# Fitting a nanobody to an acidic, aromatic site on BUB3.3

A surface that mixes acidic side chains with aromatic rings poses an awkward problem. A binder gains by covering the rings, but it pays for stripping water from nearby carboxylates unless it offers them polar partners. A 121-residue nanobody faced such a site on the Arabidopsis thaliana mitotic checkpoint protein BUB3.3.

Target sequence: MSGDRLEFENPIEDAVSRLRFSPQSNNLLVASWDSYLRLYDVESSSLSLELNSQAALLDCCFENESTSFTSGSDGFIRRYDLNAGTVDTIGRHDDISTSIVYSYEKGEVISTGFDEKIKFWDTRQRESLVFSTDAGGAVGCVTVSGNNLVVCVDASMHIYDLRNLDEAFQSYASQVEVPIRCITSVPYSRGYAVGSVDGRVAVDFPNTSCSSEIKYSFRCHPKSRNGRLDGVCINAIEFSPCGSGTFVTGDNEGYVISWNAKSRRRLNELPRYSNSIASLAFDHTGELLAIASSHTYQDAKEKEEAPQVFIHRL

Starting nanobody: QVQLQESGGGLVQPGGSLRLSCAASGFTFSSYAMSWVRQAPGEGREWVSSISWSGGSTHYADSVKGRFTIARDNVKNTLYLLMDSLKSDDTAVYYCAKHSYGLPWSRFDYWGQGTQVTVSS

Predicted starting complex, target first:
């Protein structure tokens, strides 16, 4: 296992669902099924706060250094004041809320859930819910980049133009042809990288007119899984912010592998972690990688050892 | 204290139907996922079906898909299992189980006492 293990005042007692670095600092959010949102200052190696909620937290995001949000198993969208150490609710989905992201282009929080809705929240308004639209199915994962919101439904990407939300979404079939488990934006293009439940990565370029943006796909473990038809689920995929084309994948076998999307090469593999890799996050400089070694409840064969969070220096 | 009480079991002929109920009390029923689990004589427990807290997400074991329907009534705090096209290998004690969260794949924390379903001619 590689990197420095983080220590918490209240040990993590159930799955880690999401790690997120601040876009401006080395503050790290840790969302967990144990109902705590934790804020860790990686630079000082100290826990800044732990805020308890009444549900499993399934995703989190920063608005800024003082405000963050979570989505939860009870459908509530919660707002956290990181300075005051308080939490309140701003709204709810009609079933499990699985993903939450912040759009700087709109200044809004975007959430998705098993009610097949995409909801937009603006806490600057008297009524926080400002828009709601159909996702076209149960959302598996989400990313936002510039004016584009992408929600994954089965093997398809449903692409919304944030400037024209009244118009129908564009459906784009991913090369993986099986359910998409994770998605991230390619930082130097209009492309997206997806990880599938069967261990494939695809890099897709919806609506490209650039002849050099050629889609491709590959298996992360061509020989690491003996005889399994469904492969090893890719739980996390993240690009380094430094523009080199480096990205990382994390899977249900506890492997963290780095790749280069421009050269299409496998770069490096970290020593195997004891649990599945539930989440990965780069800090804003690309010098640090946060790694959650945790069960995900997505595969009954997963080990359920104590969840741990590591900081790997690159 | 959490209480889960199953009812509606009985003796039925192959091809017949039954509707099981599970009355829940002692917790906020509408906040948690629920499941049905069965146990045949001399066998381990077998997961049958799960439903999310709202009822919007349902899941079934392959052995029962297309024949069984899970449902919940969050006003009456009751979980249901409608069983159609029953076979002799559906004979088991059927248990109502409460999940730890609103997610149908989370751990179970409480179980009912079970109701017997017997399918025989």
């Amino acid at each position: 296992m590689s990197g420095d293990r983080l220590e918490f005042e209240n040990p993590i007692e159930d799955a880690v669902s999401r790690l997120r670095f601040s876009p401006q600092s080395n503050n790290l959010l840790v969302a967990s099924w144990d109902s705590y949102l934790r804020l860790y200052d990686v630079e000082s190696s100290s826990l800044s706060l732990e805020l308890n909620s009444q549900a499993a937290l399934l995703d989190c995001c920063f608005e800024n250094e003082s405000t963050s949000f979570t989505s939860g198993s009870d459908g509530f969208i919660r707002r956290y004041d990181l300075n005051a150490g308080t939490v309140d609710t701003i709204g709810r989905h009609d079933d499990i809320s699985t993903s939450i992201v912040y759009s700087y282009e709109k200044g809004e929080v975007i959430s998705t859930g098993f009610d097949e809705k995409i909801k937009f929240w603006d806490t600057r308004q008297r009524e926080s819910l400002v828009f709601s639209t159909d996702a076209g199915g149960a959302v598996g994962c989400v990313t936002v980049s510039g004016n584009n919101l992408v929600v994954c439904v089965d093997a398809s990407m449903h692409i919304y133009d944030l400037r024209n939300l009244d118009e129908a979404f564009q459906s784009y079939a991913s090369q993986v042809e099986v359910p998409i488990r994770c998605i991230t934006s390619v930082p130097y293009s209009r492309g997206y990288a997806v990880g599938s439940v069967d261990g494939r990565v695809a890099v897709d370029f919806p609506n490209t007119s650039c002849s050099s943006e050629i889609k491709y796909s590959f298996r992360c473990h061509p020989k690491s899984r003996n005889g399994r038809l469904d492969g090893v689920c890719i739980n996390a995929i993240e690009f380094s912010p430094c523009g080199s084309g480096t990205f990382v994948t994390g899977d249900n076998e506890g492997y963290v592998i780095s790749w280069n999307a421009k050269s299409r090469r496998r770069l490096n593999e970290l020593p195997r972690y004891s649990n599945s890799i539930a989440s990965l996050a780069f800090d804003h400089t690309g010098e640090l990688l946060a790694i959650a070694s945790s069960h995900t409840y997505q595969d009954a064969k997963e080990k359920e050892e104590a969840p741990q969070v590591f900081i790997h220096r690159l | 204290q959490v209480q889960l009480q199953e009812s509606g079991g009985g003796l039925v002929q192959p091809g017949g139907s039954l509707r099981l109920s599970c009355a829940a009390s002692g917790f906020t029923f509408s906040s948690y996922a629920m499941s049905w689990v069965r146990q045949a004589p001399g066998e381990g427990r077998e997961w049958v079906s799960s439903i999310s807290w709202s009822g919007g997400s349902t899941h079934y074991a392959d052995s029962v898909k297309g024949r069984f329907t899970i449902a919940r009534d969050n006003v009456k705090n009751t979980l249901y299992l409608l069983m159609d096209s029953l076979k002799s290998d559906d004979t088991a004690v059927y248990y109502c189980a409460k999940h730890s969260y609103g997610l149908p794949w989370s751990r179970f924390d409480y179980w009912g006492q079970g109701t017997q379903v017997t399918v025989s001619s």

Every structure and outcome here came from computation, with nothing measured at the bench. At each step, a script mutated the baseline, the best design so far. Residues are numbered sequentially along each chain, without an antibody scheme.

## Around the three binding loops

Step 1 applied S30E in CDR1 and H59Y in CDR2 to the starting nanobody, which had no reliable placement on the target. The predicted interface became slightly stronger, and both mutations were kept. A pose emerged in which Y59 grazed target F114 and E30 had no lasting partner, too little contact to explain the gain.

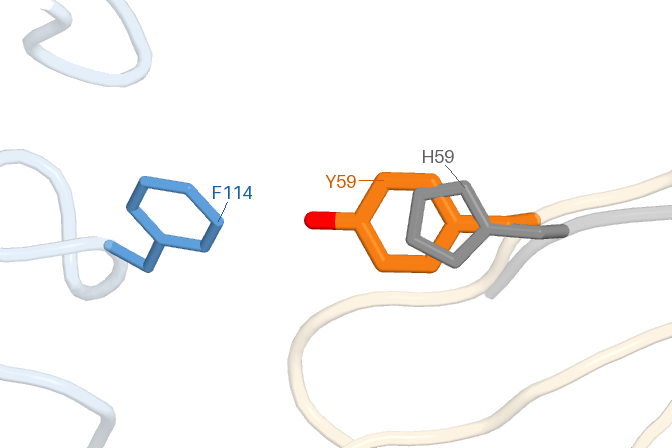
H59Y beside target F114, with the old side chain gray, the new one orange and target residues blue. Here and below, any dashes link polar atoms that lie close in one sampled model; a bond that most other predictions lack is treated as absent in the text.

Step 2 combined E30S with H99E in CDR3, where neither old residue had steadily touched the target. The variant underperformed the baseline in predicted binding. Its placement became uncertain, possibly because an acid in CDR3 suited this acidic site poorly.

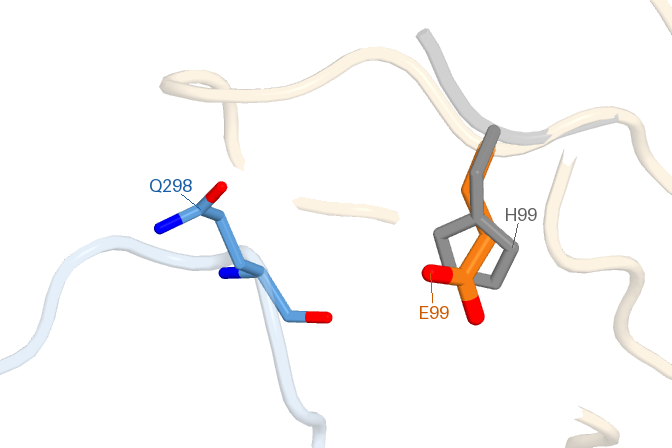
H99E and target Q298, with the old binder laid onto the new pose.

Step 3 paired E30S with G102A, replacing a glycine that brushed target S73 and I96. The result was a computed loss in affinity. No dependable pose remained; the loop may have needed glycine's small size or flexibility, though E30S could also have contributed.

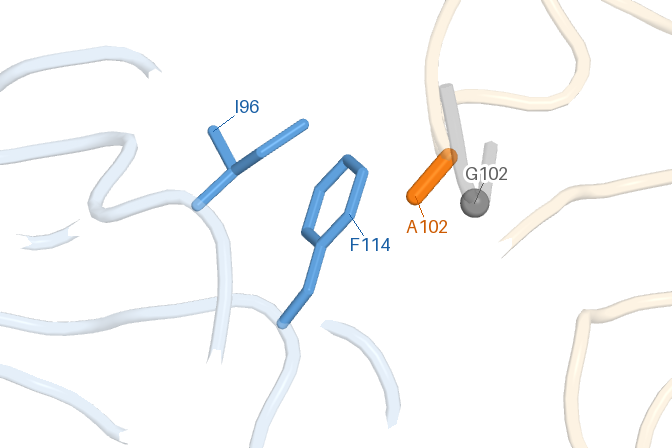
G102A with target I96 and F114, the old binder overlaid on the new pose.

Step 4 made W53K and W105L. Binder W53 had hydrogen-bonded to the target's S73 backbone and rested against D74, R92, D94 and D95, while W105 lay against target W33, F114 and Y297. The mutant was predicted to hold on more loosely than the baseline. It could not be placed reliably, suggesting that at least one broad ring helped seat the nanobody.

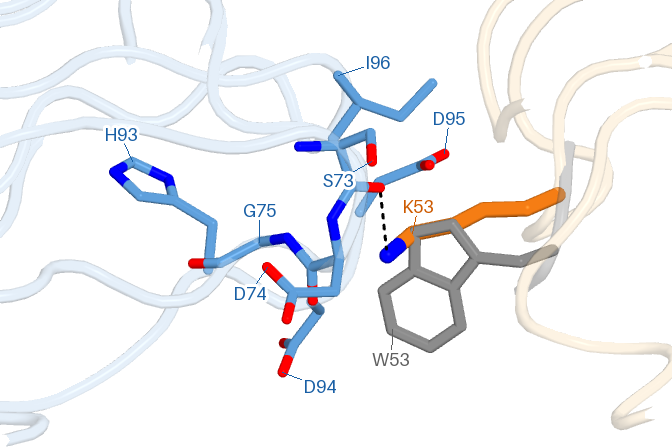
W53K among target S73, D74, D94 and D95.

## CDR3 beside target D14 and W33

Step 5 joined E30S, at a position without steady contact, to S106Q, where serine had leaned on target W33. The modelled interface became far stronger, making this the baseline. S30 only skimmed target R92, but Q106 lay against target W33 and hydrogen-bonded to its backbone and to D14, taking over those bonds from binder Y101. The longer amide's reach was a plausible cause, although it was not tested alone.

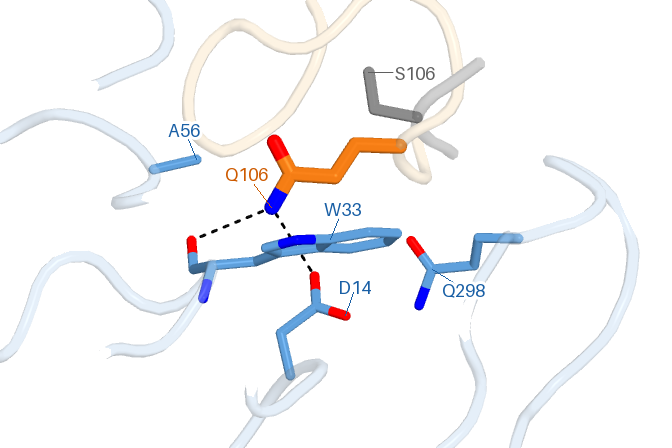
S106Q with target D14, W33, A56 and Q298.

Step 6 tried S100A, at a serine that grazed target D14, and Q106S, removing the amide bonded to target D14 and W33. Predicted binding fell far below the baseline. A100 had no stable contact, and S106 merely rested on target W33. Binder Y101 reclaimed the hydrogen bonds, which apparently did not compensate.

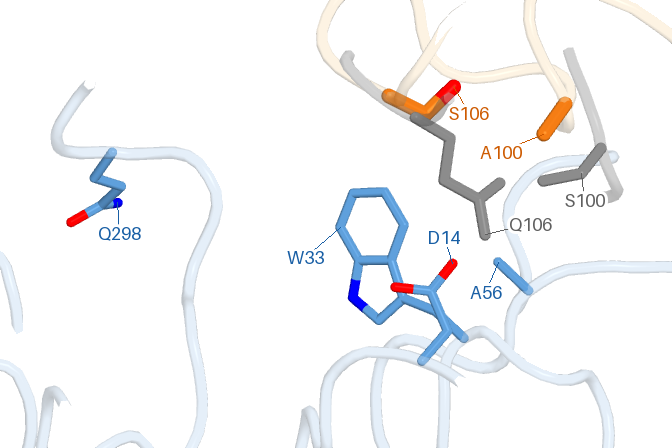
Q106S and S100A near target D14 and W33.

Step 7 made S100K, Y101W and L103M. The serine had brushed target D14, the tyrosine had contacted target W33, D34, S35, A56 and S73, and the leucine had nestled among target W33, A56, L58, S73 and I96. Computed affinity dropped. K100 found no steady partner, M103 kept leucine's neighbors, and W101 reached target Q54 and A55 without tyrosine's backbone bonds to A56 and S73. The bigger ring may have unsettled the loop.

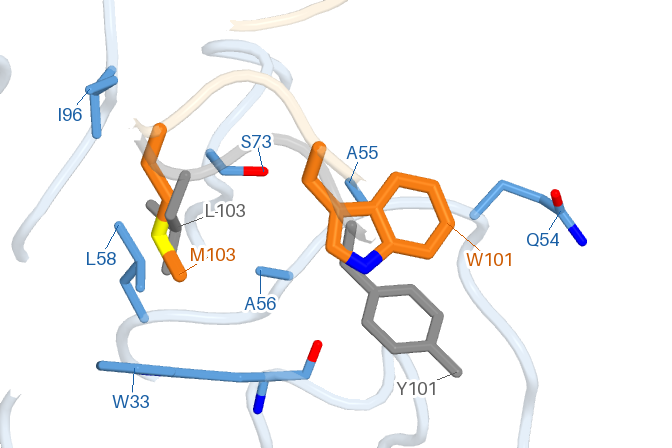
Y101W and L103M with target W33, Q54, A55, A56 and L58.

## CDR2 and CDR3 across the aromatic patch

Step 8 introduced G56K, Y59F and L103I. The glycine and tyrosine had lightly touched target D95 and F114, respectively, and the leucine had sat by target W33, A56 and L58. The variant was expected to bind less well than the baseline. K56 met target D115 and E116, F59 met F114 and A138, and I103 lost target A56. The pose shifted and binder W53 left target D74 and R92, perhaps offsetting the new contacts.

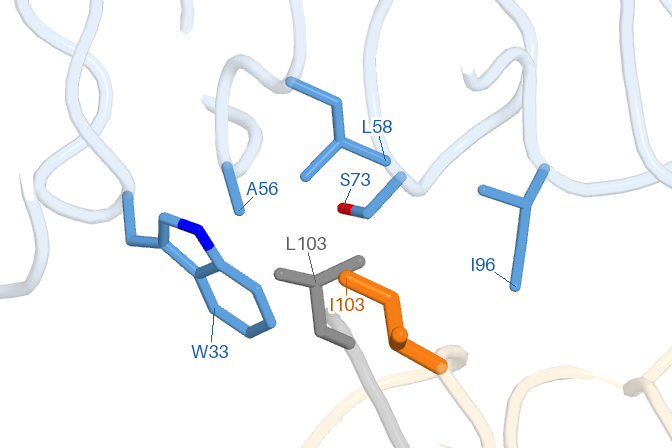
L103I among target W33, A56, L58, S73 and I96.

Step 9 tested S100R and Q106S, again replacing the serine near target D14 and the glutamine bonded to it. The predicted interface became far weaker. Binder R100 and R107 formed salt bridges with target D14 and E304, respectively, while S106 only touched W33. Charge pairing seemingly could not replace the arrangement around glutamine.

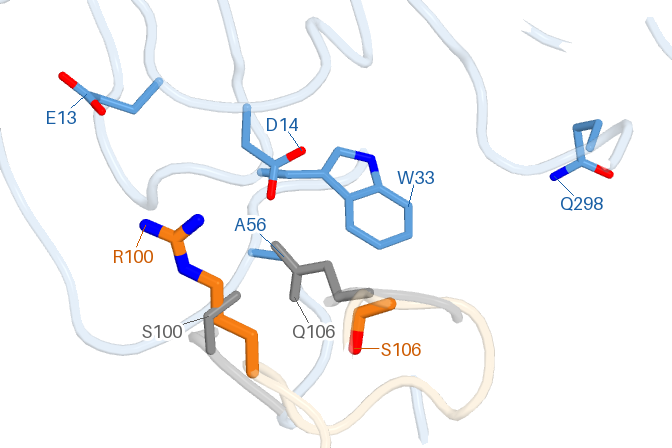
Q106S and S100R near target E13, D14 and W33.

Step 10 revisited G56K and Y59F, at the light contacts with target D95 and F114, and added Q106M at the hydrogen-bonding glutamine. The binder greatly underperformed the baseline in the prediction. In a shifted pose, K56 formed a salt bridge with target D94, F59 lay on target F114, and M106 on target W33. Methionine's inability to reproduce the amide's bonds may have mattered in this setting.

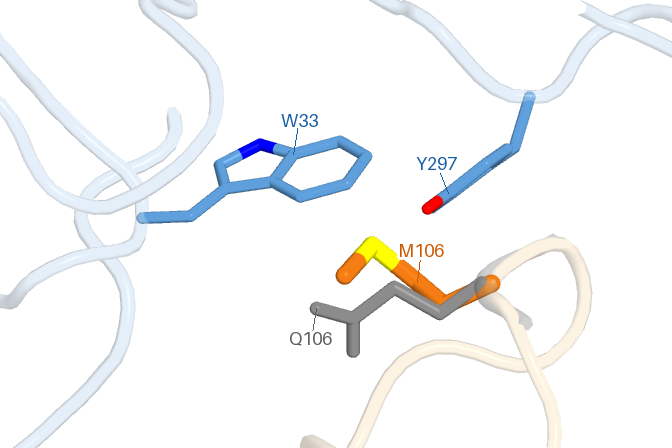
Q106M with target W33 and Y297, the old binder overlaid on the new pose.

Step 11 combined G56K, S57I, L103I and Q106A. Binder G56 had grazed target D95 and S57 had hydrogen-bonded to it, while L103 and Q106 both touched target W33, the latter also bonding to D14. The result was a predicted gain in affinity, and all four mutations entered the baseline.

K56 lay against target D115 and E116, and I57 covered target F114, E116 and A138. I103 and A106 stayed on target W33, and binder Y101 resumed its bonds to D14 and W33. Since G56K and L103I had also appeared in step 8, new packing at position 57 was an attractive but unproven explanation. Glutamine at 106 was evidently dispensable here.

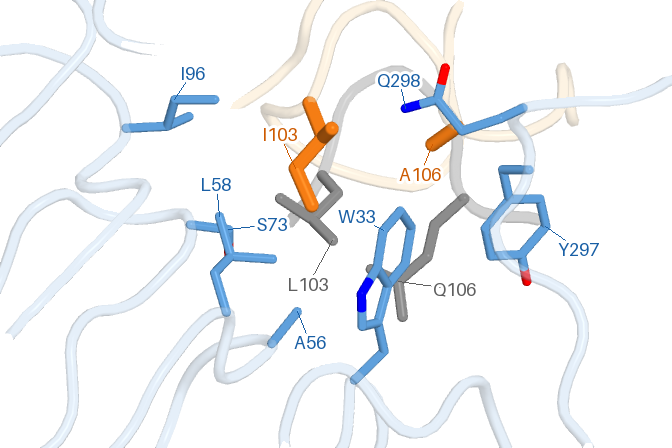
L103I and Q106A with target W33, L58, S73 and Y297.

Step 12 made I57L, I103V and W105N. The isoleucines had covered the patches around target F114 and W33, and the tryptophan had spanned both, also reaching I96, Y297 and Q298. The modelled grip was far looser than the baseline's. No trustworthy pose survived. Trading a large ring for a small amide was a likely cause, though the other mutations could have contributed.

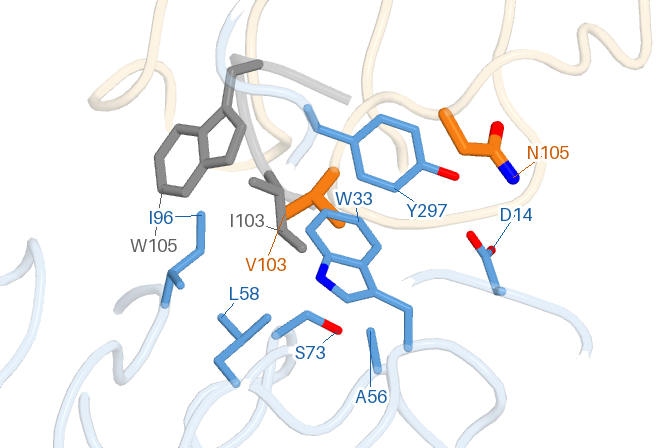
I103V and W105N with target W33, L58, I96 and Y297.

Step 13 brought W53K, K56H, I103Q and P104K. On the target, the tryptophan had engaged S73, D74, D94 and D95; the lysine D115 and E116; the isoleucine W33, L58 and S73; and the proline F114. The computed interface became much weaker. In a different pose, K53 bonded to the target backbone at A300, K301 and E302, K104 touched F114, and H56 and Q103 lacked steady partners. Losing so much nonpolar surface probably undid the original fit.

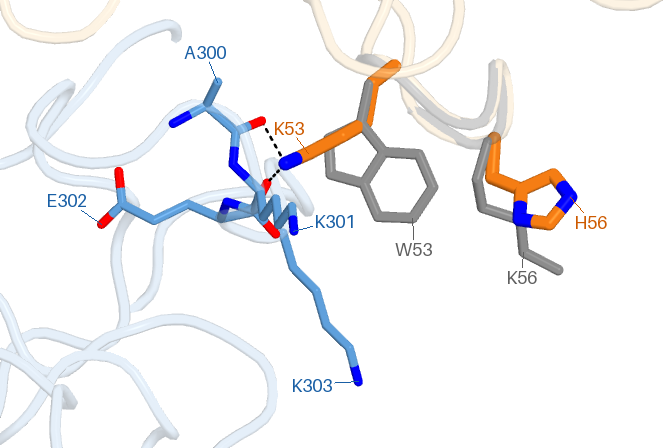
W53K and K56H with target A300 through K303, the old binder overlaid on the new pose.

## The edges near target F114 and Y297

Step 14 applied I57T, Y59F, S100K and A106M. Binder I57 and Y59 had rested on target F114 and A106 on target W33, while S100 had no regular contact. The variant outperformed the baseline in predicted binding and replaced it.

T57 hydrogen-bonded to the target's F114 backbone while still touching F114 and A138, and F59 stayed on F114. K100 formed a salt bridge with target D14, and M106 made a backbone-to-backbone bond with target Y297. Adding polar partners beside existing packing may have helped, but no single mutation could be credited.

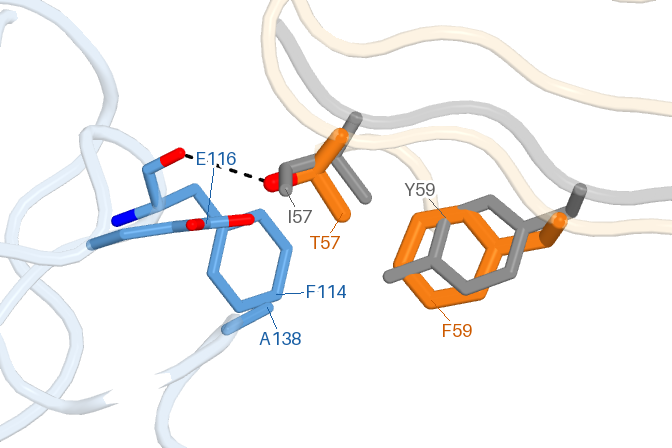
I57T and Y59F with target F114, E116 and A138.

Step 15 paired F27G, at a CDR1 residue without steady target contact, with T57I, at the threonine bonded to target F114. Computed affinity fell sharply. G27 found no partner, and I57 touched target F114, E116 and A138 without the hydrogen bond. Binder I103 and W105 both lost target W33. Either the missing hydroxyl or a loss of internal support from phenylalanine could have been responsible.

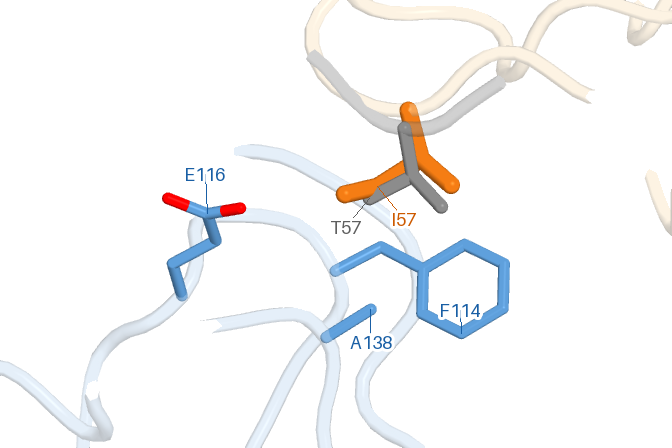
T57I beside target F114, E116 and A138.

Step 16 made M106A and Y110H. The methionine's backbone had bonded to target Y297, while the tyrosine had no lasting contact. The variant roughly matched the baseline in predicted binding and was not adopted. A106 settled on target W33 and H110 remained unengaged, suggesting that neither old side chain was essential.

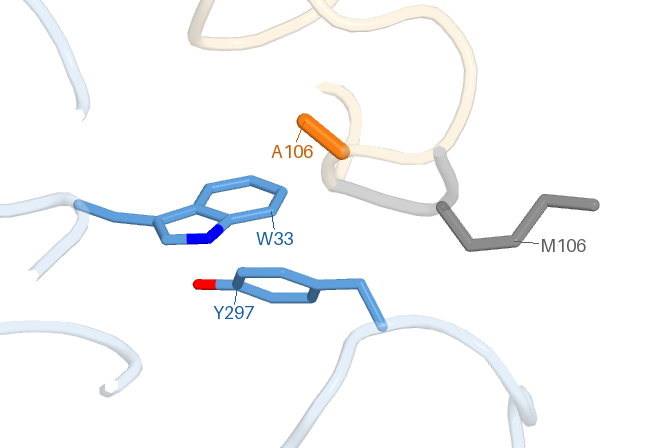
M106A with target W33 and Y297.

Step 17 combined F27G, T57I and Y110H, where only the threonine had steadily contacted the target, at F114 and A138. The predicted interface became weaker. G27 and H110 had no stable partners, I57 again lacked the bond to target F114, and binder I103 and W105 again left target W33. The cause was probably the same as in step 15, though the contacts did not clearly explain the milder loss with Y110H.

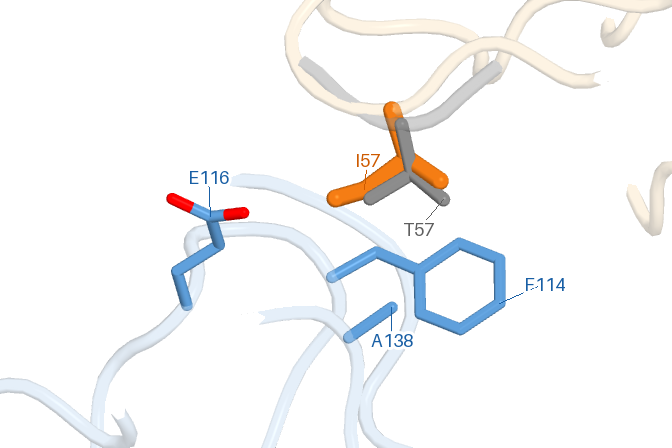
T57I with target F114, E116 and A138.

## The whole interface

The best design came from step 14 and was predicted to bind far better than the start, in a confidently modelled pose. It carried G56K, S57T, H59F, S100K, L103I and S106M.

Final nanobody: QVQLQESGGGLVQPGGSLRLSCAASGFTFSSYAMSWVRQAPGEGREWVSSISWSGKTTFYADSVKGRFTIARDNVKNTLYLLMDSLKSDDTAVYYCAKHKYGIPWMRFDYWGQGTQVTVSS

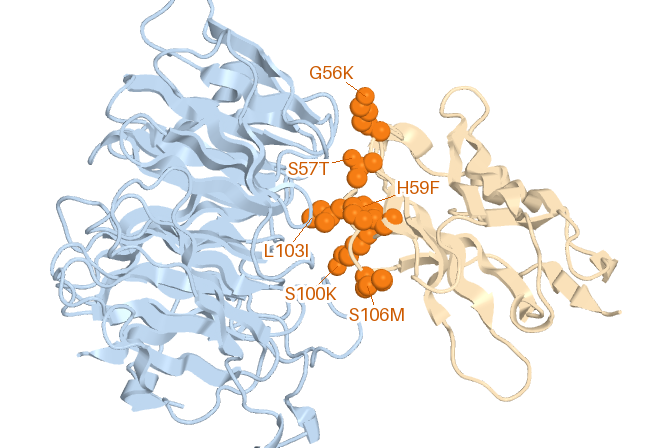
The final complex, with the target pale blue, the binder pale orange and side chains that differ from the start as orange spheres.

The predictions favored a nonpolar center, with binder Y101, I103 and W105 around target W33, and P104 and an aromatic residue at 59 against target F114. Binder W53 supplied another broad ring beside target D74, D94 and D95.

Around that center, they favored well-placed polar groups: binder S52 and S54 for target D95, K56 near target D115 and E116, K100 for target D14, and R107 for target D14 and E304. Threonine at binder position 57 offered both packing and a bond to the target backbone. Position 106 depended on its surroundings, with glutamine favored earlier and alanine or methionine accommodated later.

The predictions argued against combinations that replaced the binder's interface tryptophans, enlarged Y101 or G102, made positions 103 and 104 polar, or removed F27 together with the hydroxyl at 57. Even on this acidic surface, a new salt bridge did not ensure better predicted binding when nearby packing and hydrogen bonds were disturbed.